# Reading a nanobody interface, one question at a time

## The site and the starting binder

What makes this site hard to bind? It is greasy and acidic at once. Helices offer aromatic and aliphatic side chains, while nearby strands and loops carry several negative charges. A binder has to fill the greasy part snugly without leaving charges stranded, and still answer the acids beside it.

The target is a polymerase beta nucleotidyltransferase domain-containing protein from Bacillaceae. The binder is a nanobody, a single antibody domain that reaches its target mainly through three loops, CDR1 to CDR3. All structures and binding effects here come from computation, not from experiment.

Target sequence: MDTKEVEKLVEQYAEQVIQEFPAELIVLFGSYAKGSAHKHSDIDVAVVVKHIEGDYLQSITRLFRIGEDVHVLIEPVLVGKDEYRGGFLEEIIKTGKVIYRRDRASA

Starting binder sequence: DVQLVESGGGVVQPGGSLRLSCVASGYGVIIVYVGWYRQAPGKEREKVAHIKFDGNTYYADSAKGRFTISRDESKNTVYLQMNSLRPEDTAAYYCRALLFGSQRFYWGQGTLVTVSS

This is the structural model for those sequences.
């Protein structure tokens, strides 16, 4: 798959995710974002919320399940801005491609 | 910090078997997802299999019917049982994991598998 095809798959993924999760950002990162991907590369997607509500394991399992309905190689990470303390979020925003951003007027 | 350690690689004849282990170290660590990948010399890294927290699995075409991925949650360990090994399975094998609370993927250092007469 080329980068444009992957971006379209992640757009489809994002459309499903935002119906179930209060995502602020959905970011394509990893090899496809860096231009080093090949046809069997994972499609790494960060789903960023303000706060991770409820059972984390149920949430991440559901995010993987949604991914499988779109493409089996989609591999999500669930990032809560309130819970996270490392530099990972800053790095993926810097190096990744933002596919979805929530409208600030609704926040 | 969190470390992933692969083990179980070695030299084996065609038709042989090996069992690889991916162990996540750290207190209270829970494996959410593990993928096994391999990279032969001069080749691109490729996914072989993965297993998710709910037990669902995926196998690449090259692995179907020969490899089995499984999880021992009590030991924070994921196994790759490789049967009917062929010379083309020769590669460095890596695990890549998503762990509870980490919110990012980790890579192991790799374990070498050599299949030759």
């Amino acid at each position: 798959m080329d980068t444009k095809e992957v971006e379209k798959l992640v757009e489809q993924y994002a459309e499903q995710v935002i119906q179930e999760f209060p995502a602020e950002l959905i970011v394509l990162f990893g090899s496809y974002a860096k231009g080093s991907a090949h046809k069997h590369s994972d499609i790494d997607v960060a789903v960023v919320v303000k706060h991770i509500e409820g059972d984390y394991l149920q949430s991440i399992t559901r995010l993987f399940r949604i991914g499988e309905d779109v493409h089996v190689l989609i591999e999500p990470v669930l990032v809560g801005k309130d819970e996270y303390r490392g530099g990972f979020l800053e790095e993926i925003i810097k190096t990744g491609k933002v596919i979805y951003r929530r409208d600030r007027a609704s926040a | 910090d969190v470390q992933l350690v692969e083990s179980g690689g070695g030299v084996v004849q065609p038709g042989g078997s090996l069992r690889l282990s991916c162990v996540a170290s750290g207190y209270g660590v829970i494996i959410v997802y593990v993928g096994w990948y391999r990279q032969a010399p001069g080749k691109e890294r490729e996914k072989v299999a993965h297993i998710k927290f709910d037990g669902n699995t995926y196998y690449a075409d090259s692995a179907k019917g020969r490899f089995t991925i499984s999880r021992d949650e009590s030991k924070n360990t994921v196994y790759l049982q490789m049967n009917s090994l062929r010379p083309e399975d020769t590669a460095a094998y890596y695990c890549r994991a998503l762990l509870f609370g980490s919110q990012r993927f980790y890579w192991g250092q790799g374990t070498l598998v050599t299949v030759s007469s």

How does the starting binder sit? Residues are counted straight along each chain, not by an antibody scheme. The binder's Leu98, in CDR3, lies against the target's Ile60 and Phe64. Its Phe53, in CDR2, covers the target's Leu57, and its Phe100 covers Tyr56 and Leu57. On the acidic side, the binder's Arg96 forms salt bridges with the target's Asp42, Asp44 and Glu75.

## The greasy helices, under CDR2 and CDR3

Does Phe53Met + Leu98Phe favour or disfavour binding to the target?

It is predicted to disfavour binding, by a large margin, so the start remains the running best. Phe53 had covered the target's Leu57, and Leu98 had touched Ile60 and Phe64. The model does not settle where the new side chains go. Phenylalanine is bulkier than leucine, so crowding at 98 is one possible reason, but the pair cannot be separated.

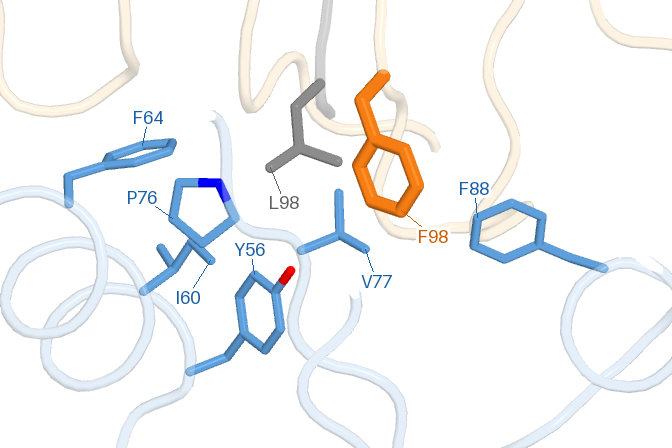
Close-up of Leu98Phe near the target's Ile60 and Phe64, with the old side chain gray, the new one orange and the target's residues blue. In every panel, a dashed line is a polar contact in that particular model; only those that persist from model to model count as bonds in the text.

Is Leu98Ile + Ser102Thr bad news for the binder?

Yes, the model expects weaker binding, and the running best is unchanged. Isoleucine is as greasy as leucine but branches closer to the backbone, which may suit Ile60 and Phe64 less well. Ser102 had no lasting contact with the target to lose. Neither new side chain has a dependable modelled position, so this reading stays tentative.

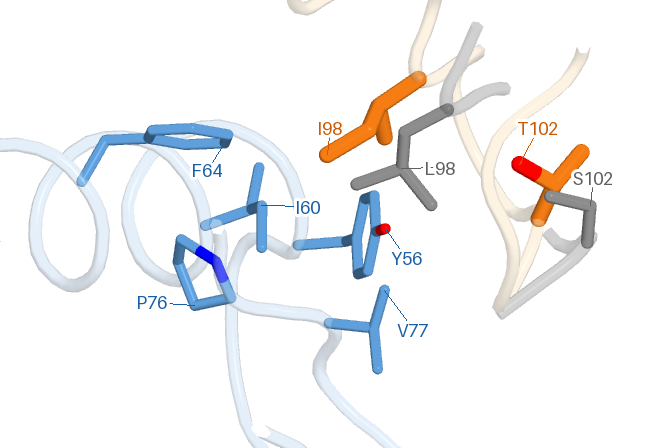
Close-up of Leu98Ile and Ser102Thr, with the target's Ile60, Phe64 and Val77 among the residues drawn.

How does Tyr58His + Gly101Glu rate: helps, hurts or neutral?

Hurts, and badly, according to the prediction; the start is kept. The binder's Tyr58, in CDR2, had rested on the target's Val72, while Gly101 only grazed Tyr56. The new contacts cannot be read with any certainty. A likely factor is that glutamate brings negative charge to a site already rich in acids, though histidine arrived with it.

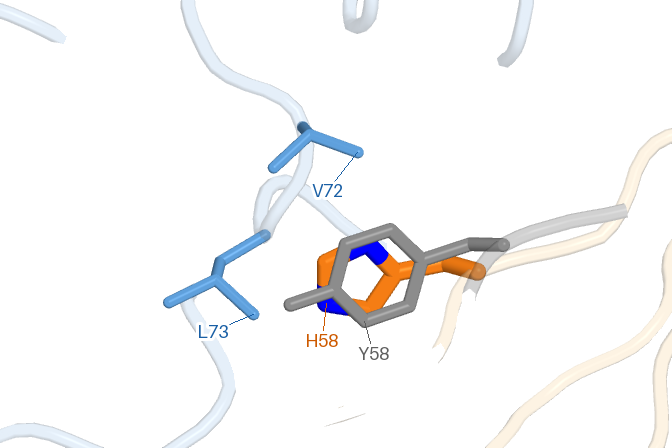
Close-up of Tyr58His beside the target's Val72 and Leu73.

## The strand side, under the end of CDR3

After Ser102Asp + Phe105Leu, does binding go down?

Yes, it is predicted to go down, so this variant is dropped too. Phe105 had covered the target's Glu75 and Val77. Leu105 keeps Val77 and reaches Phe29, but gives up Glu75, and the neighbouring Gln103 loses Val79. Asp102, like the serine before it, finds no stable partner. Leucine lacks the flat ring of phenylalanine, which may be part of the cost.

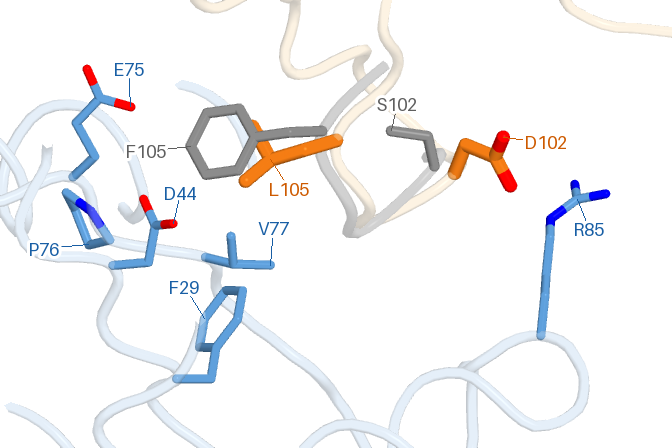
Close-up of Phe105Leu and Ser102Asp, with the target's Phe29, Glu75 and Val77 among the residues drawn.

Does Gln103Val + Phe105Tyr favour or disfavour binding?

It is predicted to favour binding, and this variant becomes the running best. Val103 keeps the contacts Gln103 had with the target's Val79 and Tyr84, and adds Phe88. Tyr105 still covers Glu75 and Val77, and its side chain now hydrogen-bonds to the backbone of Pro76. The backbone of Gly101 also gains a hydrogen bond to Tyr56. Tyrosine probably suits this spot by keeping the ring and adding a polar group, but the gain belongs to the pair.

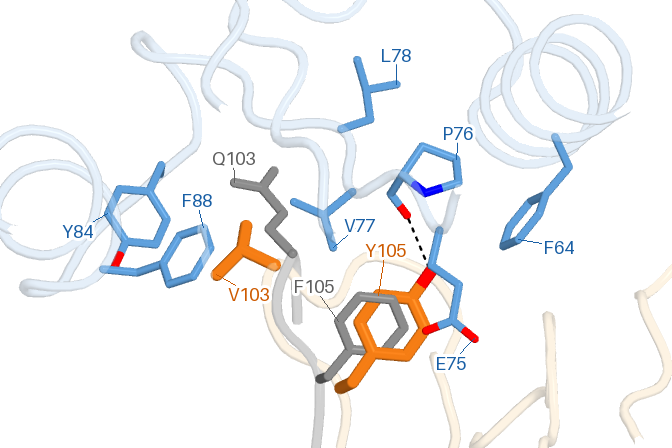
Close-up of Gln103Val and Phe105Tyr, with the target's Pro76, Val77, Tyr84 and Phe88 among the residues drawn.

Is Tyr105Gly, made on that new background, bad news for the binder?

Yes, very bad news by the model's estimate, and Tyr105 is retained. This substitution stands alone, so the loss can be pinned to this position. Glycine has no side chain to cover Glu75 and Val77 or to bond with the backbone of Pro76. That absence is the likeliest reason, although the model gives no dependable placement for the altered residue.

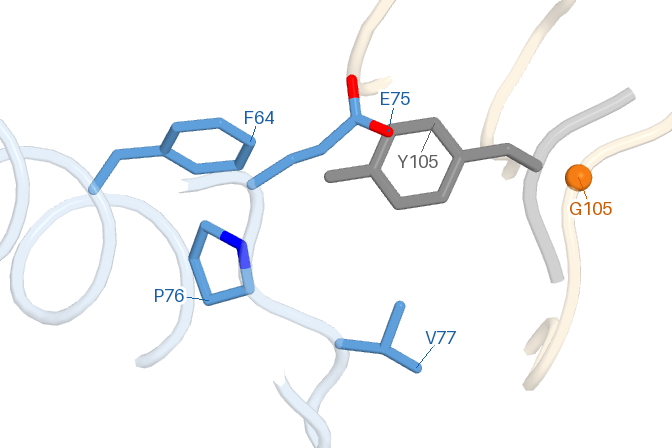
Close-up of Tyr105Gly near the target's Phe64, Glu75, Pro76 and Val77.

## CDR2 and the tip of CDR3

How does Tyr58Asp + Phe100Leu rate: helps, hurts or neutral?

Hurts, with a large predicted loss; the running best stands. Leu100 still reaches the target's Tyr56 and Leu57, as Phe100 did. Asp58 hardly meets Val72, where Tyr58 had rested, and the backbone hydrogen bond from Gly101 to Tyr56 disappears. A short, charged side chain is probably a poor partner for valine, but the two substitutions were never split.

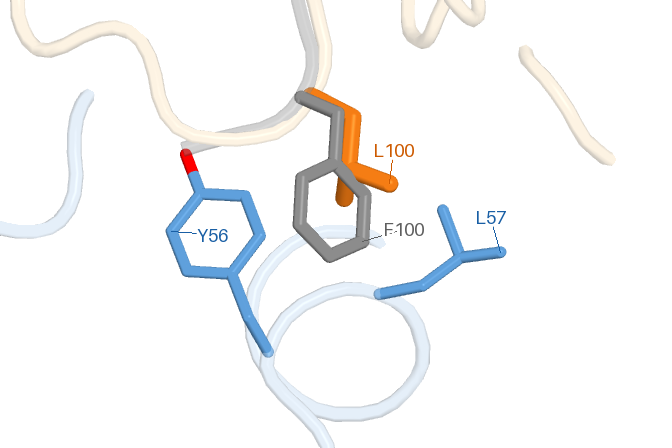
Close-up of Phe100Leu near the target's Tyr56 and Leu57.

After Asn56Gly + Gly101Met, does binding go down?

No, it is predicted to go up, and both substitutions are carried forward. Asn56 had only brushed the target's Arg65 and Glu68, and Gly56 makes no lasting contact. Met101 keeps the backbone hydrogen bond to Tyr56 and lays its side chain against Ile52 and Tyr56. Elsewhere, the binder's His50 gains a hydrogen bond to Glu68, while Val103 loses Val79. Methionine's greasy reach is a plausible help, but nothing here separates it from the glycine.

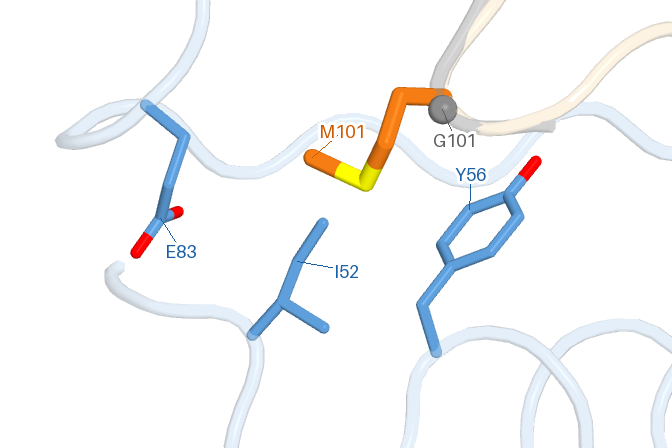
Close-up of Gly101Met near the target's Ile52, Tyr56 and Glu83.

## Across CDR3, from greasy to acidic

Does Met101Val + Tyr105His favour or disfavour binding?

It is predicted to disfavour binding strongly, so neither substitution is kept. Tyr105 had covered the target's Phe64, Glu75, Pro76 and Val77; His105 merely skims Asp44, Glu75 and Val77, without the bond to Pro76's backbone. Val101 loses all of Met101's lasting contacts. New contacts from the binder's Ile30, Leu98 and Val103 do not make up for this. Histidine's smaller ring may cover the strand less fully.

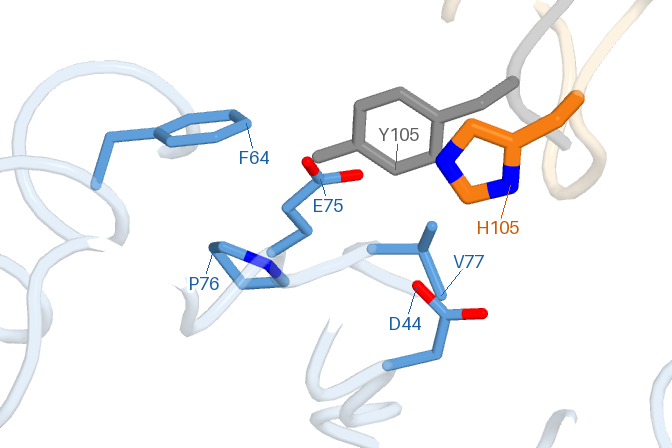
Close-up of Tyr105His, with the target's Asp44, Phe64, Glu75 and Val77 among the residues drawn.

Is Leu98Tyr + Tyr105Lys bad news for the binder?

Yes, with a large drop expected, and the running best holds. Tyr98 keeps Phe64 and gains a hydrogen bond to Glu75, but loses Ile60. Lys105 forms a salt bridge with the target's Asp44, yet gives up all of Tyr105's earlier contacts. One new charge pair seems not to repay the lost ring contacts, though the change at 98 may share the blame.

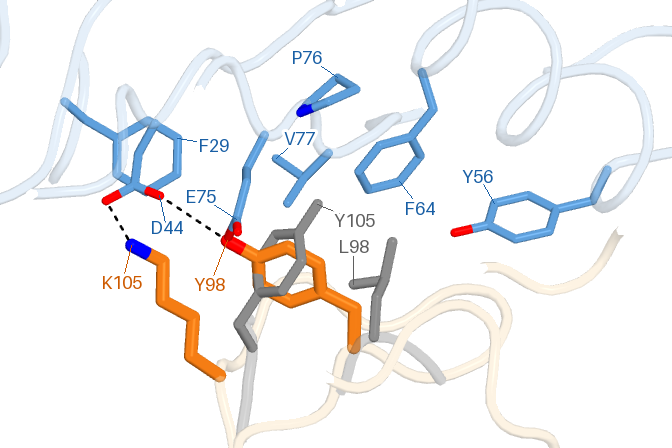
Close-up of Leu98Tyr and Tyr105Lys, with the target's Asp44, Phe64, Glu75 and Val77 among the residues drawn.

## Back over the helices

How does Lys52Leu rate: helps, hurts or neutral?

Helps, the model predicts, and Leu52 joins the running best. The binder's Lys52, in CDR2, had touched the target's Phe64 and Glu68 and formed a salt bridge with Glu68. Leu52 keeps only Phe64. As a lone substitution, it isolates the effect: here a greasy side chain is favoured over a charged one. The likely reason is that leucine meets Phe64 without having to bury a charge.

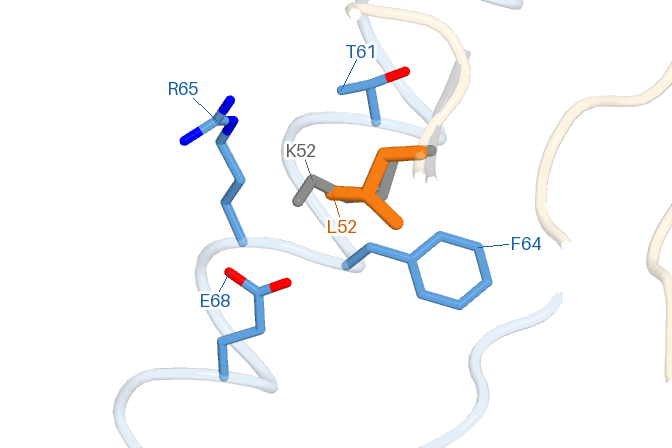
Close-up of Lys52Leu near the target's Thr61, Phe64, Arg65 and Glu68.

After Leu98Pro, does binding go down?

Yes, a plain decrease is predicted, and Leu98 stays. This too is a single substitution. Pro98 keeps neither Ile60 nor Phe64, and the surrounding contacts thin out: Arg96 loses its salt bridge with the target's Asp44, Met101 loses Ile52 and Val103 loses Tyr84. Proline is shorter and stiffer than leucine, so it may both reach less far and disturb the loop.

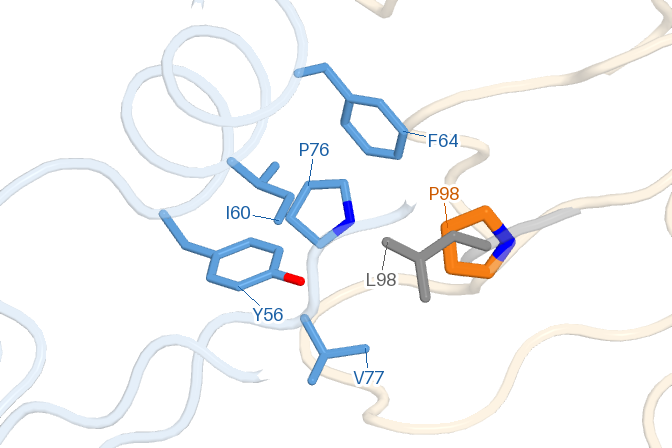
Close-up of Leu98Pro, with the target's Ile60, Phe64 and Val77 among the residues drawn.

Does Val32Ile + Tyr33Leu, in CDR1, favour or disfavour binding?

It is predicted to disfavour binding, and heavily, so CDR1 is left as it was. Yet Ile32 keeps Ile60 and adds the target's Tyr56, and Leu33 still meets Phe64. The binder's Lys47 exchanges a hydrogen bond to Val72's backbone for a salt bridge with Glu75, while His50 and Arg96 lose some contact with Glu68 and Glu75. These modest shifts do not clearly explain so large a loss.

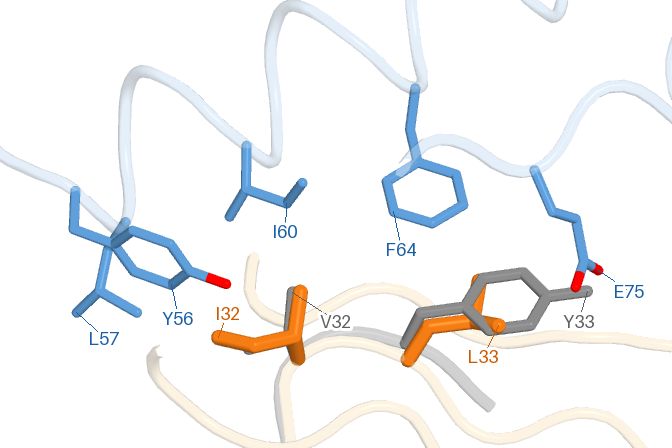
Close-up of Val32Ile and Tyr33Leu, with the target's Tyr56, Ile60 and Phe64 among the residues drawn.

Is Leu52Tyr + Tyr105Thr bad news for the binder?

Yes, the prediction is much weaker binding, and the variant is set aside. Tyr52 actually gains contacts: it keeps Phe64, adds Arg65 and Glu68, and hydrogen-bonds to Glu68. Thr105, however, has no lasting contact where Tyr105 had several. Threonine is small and has no ring, so the loss at 105 probably outweighs the gain at 52.

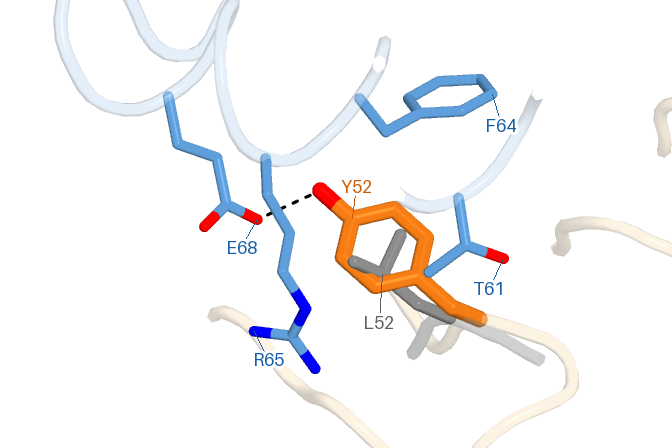
Close-up of Leu52Tyr near the target's Thr61, Phe64, Arg65 and Glu68.

How does Met101Gly rate: helps, hurts or neutral?

Neutral: predicted binding is about level, and the running best keeps Met101. Gly101 loses the side-chain contacts with Ile52 and Tyr56 but retains the backbone hydrogen bond to Tyr56. On this background, then, methionine's side chain seems to add little.

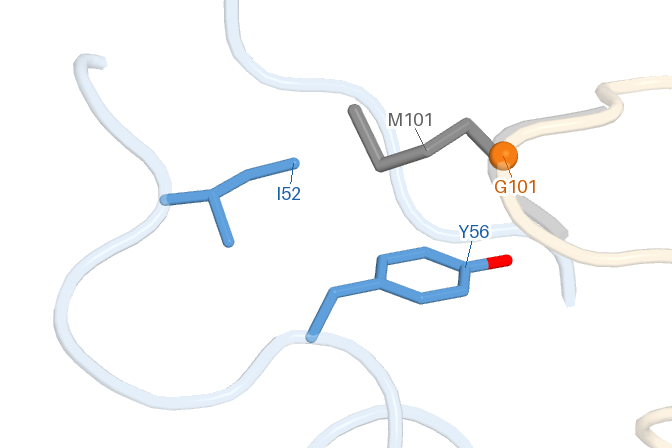
Close-up of Met101Gly near the target's Ile52 and Tyr56.

After Phe53Asp + Leu98Val, does binding go down?

Yes, a steep fall is predicted, and neither substitution is adopted. Asp53 still touches the target's Leu57, but Val98 keeps Phe64 and loses Ile60. Met101 also loses Ile52, and Tyr105 loses Pro76. A charge against leucine and a shorter side chain at 98 could both contribute.

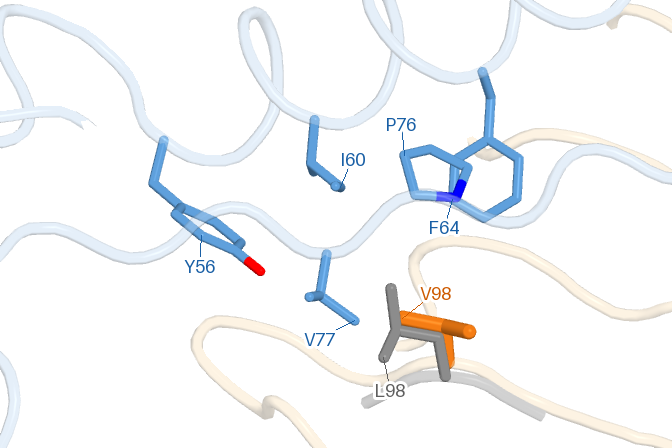
Close-up of Leu98Val, with the target's Ile60, Phe64 and Val77 among the residues drawn.

## What this target wants from a binder

Which design comes out on top? It is the start with Lys52Leu, Asn56Gly, Gly101Met, Gln103Val and Phe105Tyr, and its predicted binding is far better than the start's.

Final binder sequence: DVQLVESGGGVVQPGGSLRLSCVASGYGVIIVYVGWYRQAPGKEREKVAHILFDGGTYYADSAKGRFTISRDESKNTVYLQMNSLRPEDTAAYYCRALLFMSVRYYWGQGTLVTVSS

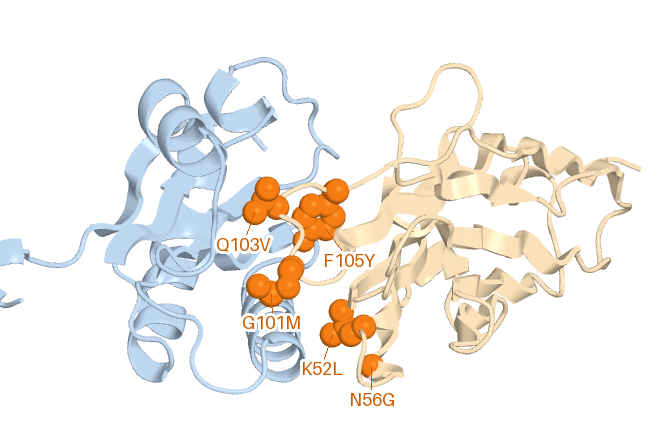
The whole final complex, with the target pale blue, the binder pale orange and the side chains that differ from the start shown as orange spheres.

Which positions carry the interface, and what does each need? The predictions speak most clearly for Tyr105. They favour a ring that covers the target's Glu75 and Val77, plus a polar group that bonds to Pro76's backbone. Glycine alone is costly there, and leucine, histidine, lysine and threonine all appear in losing pairs.

At 98, leucine is favoured against Ile60 and Phe64. Proline alone is worse, and every pair that replaced this leucine also lost. At 52, leucine beats lysine, while tyrosine was tried only alongside the loss of Tyr105. Valine at 103 suits the greasy patch near Tyr84 and Phe88, but its gain came together with Tyr105.

What about the rest? Keeping Phe53 and Tyr58 is the cautious choice, as is keeping Val32, Tyr33 and Phe100, though all were changed only in pairs. Position 101 looks tolerant of glycine or methionine, and Gly56 is supported only as part of a winning pair. Arg96 answers the acids at Asp42, Asp44 and Glu75 and was never altered, so its worth is inferred from its contacts.

What should be avoided? The predictions disfavour giving up the ring at 105 and swapping out leucine at 98. They also caution against putting acidic side chains into this interface, since every variant that added one lost, always with a second substitution. A new salt bridge or hydrogen bond is no guarantee of a gain if greasy contact is lost to make it.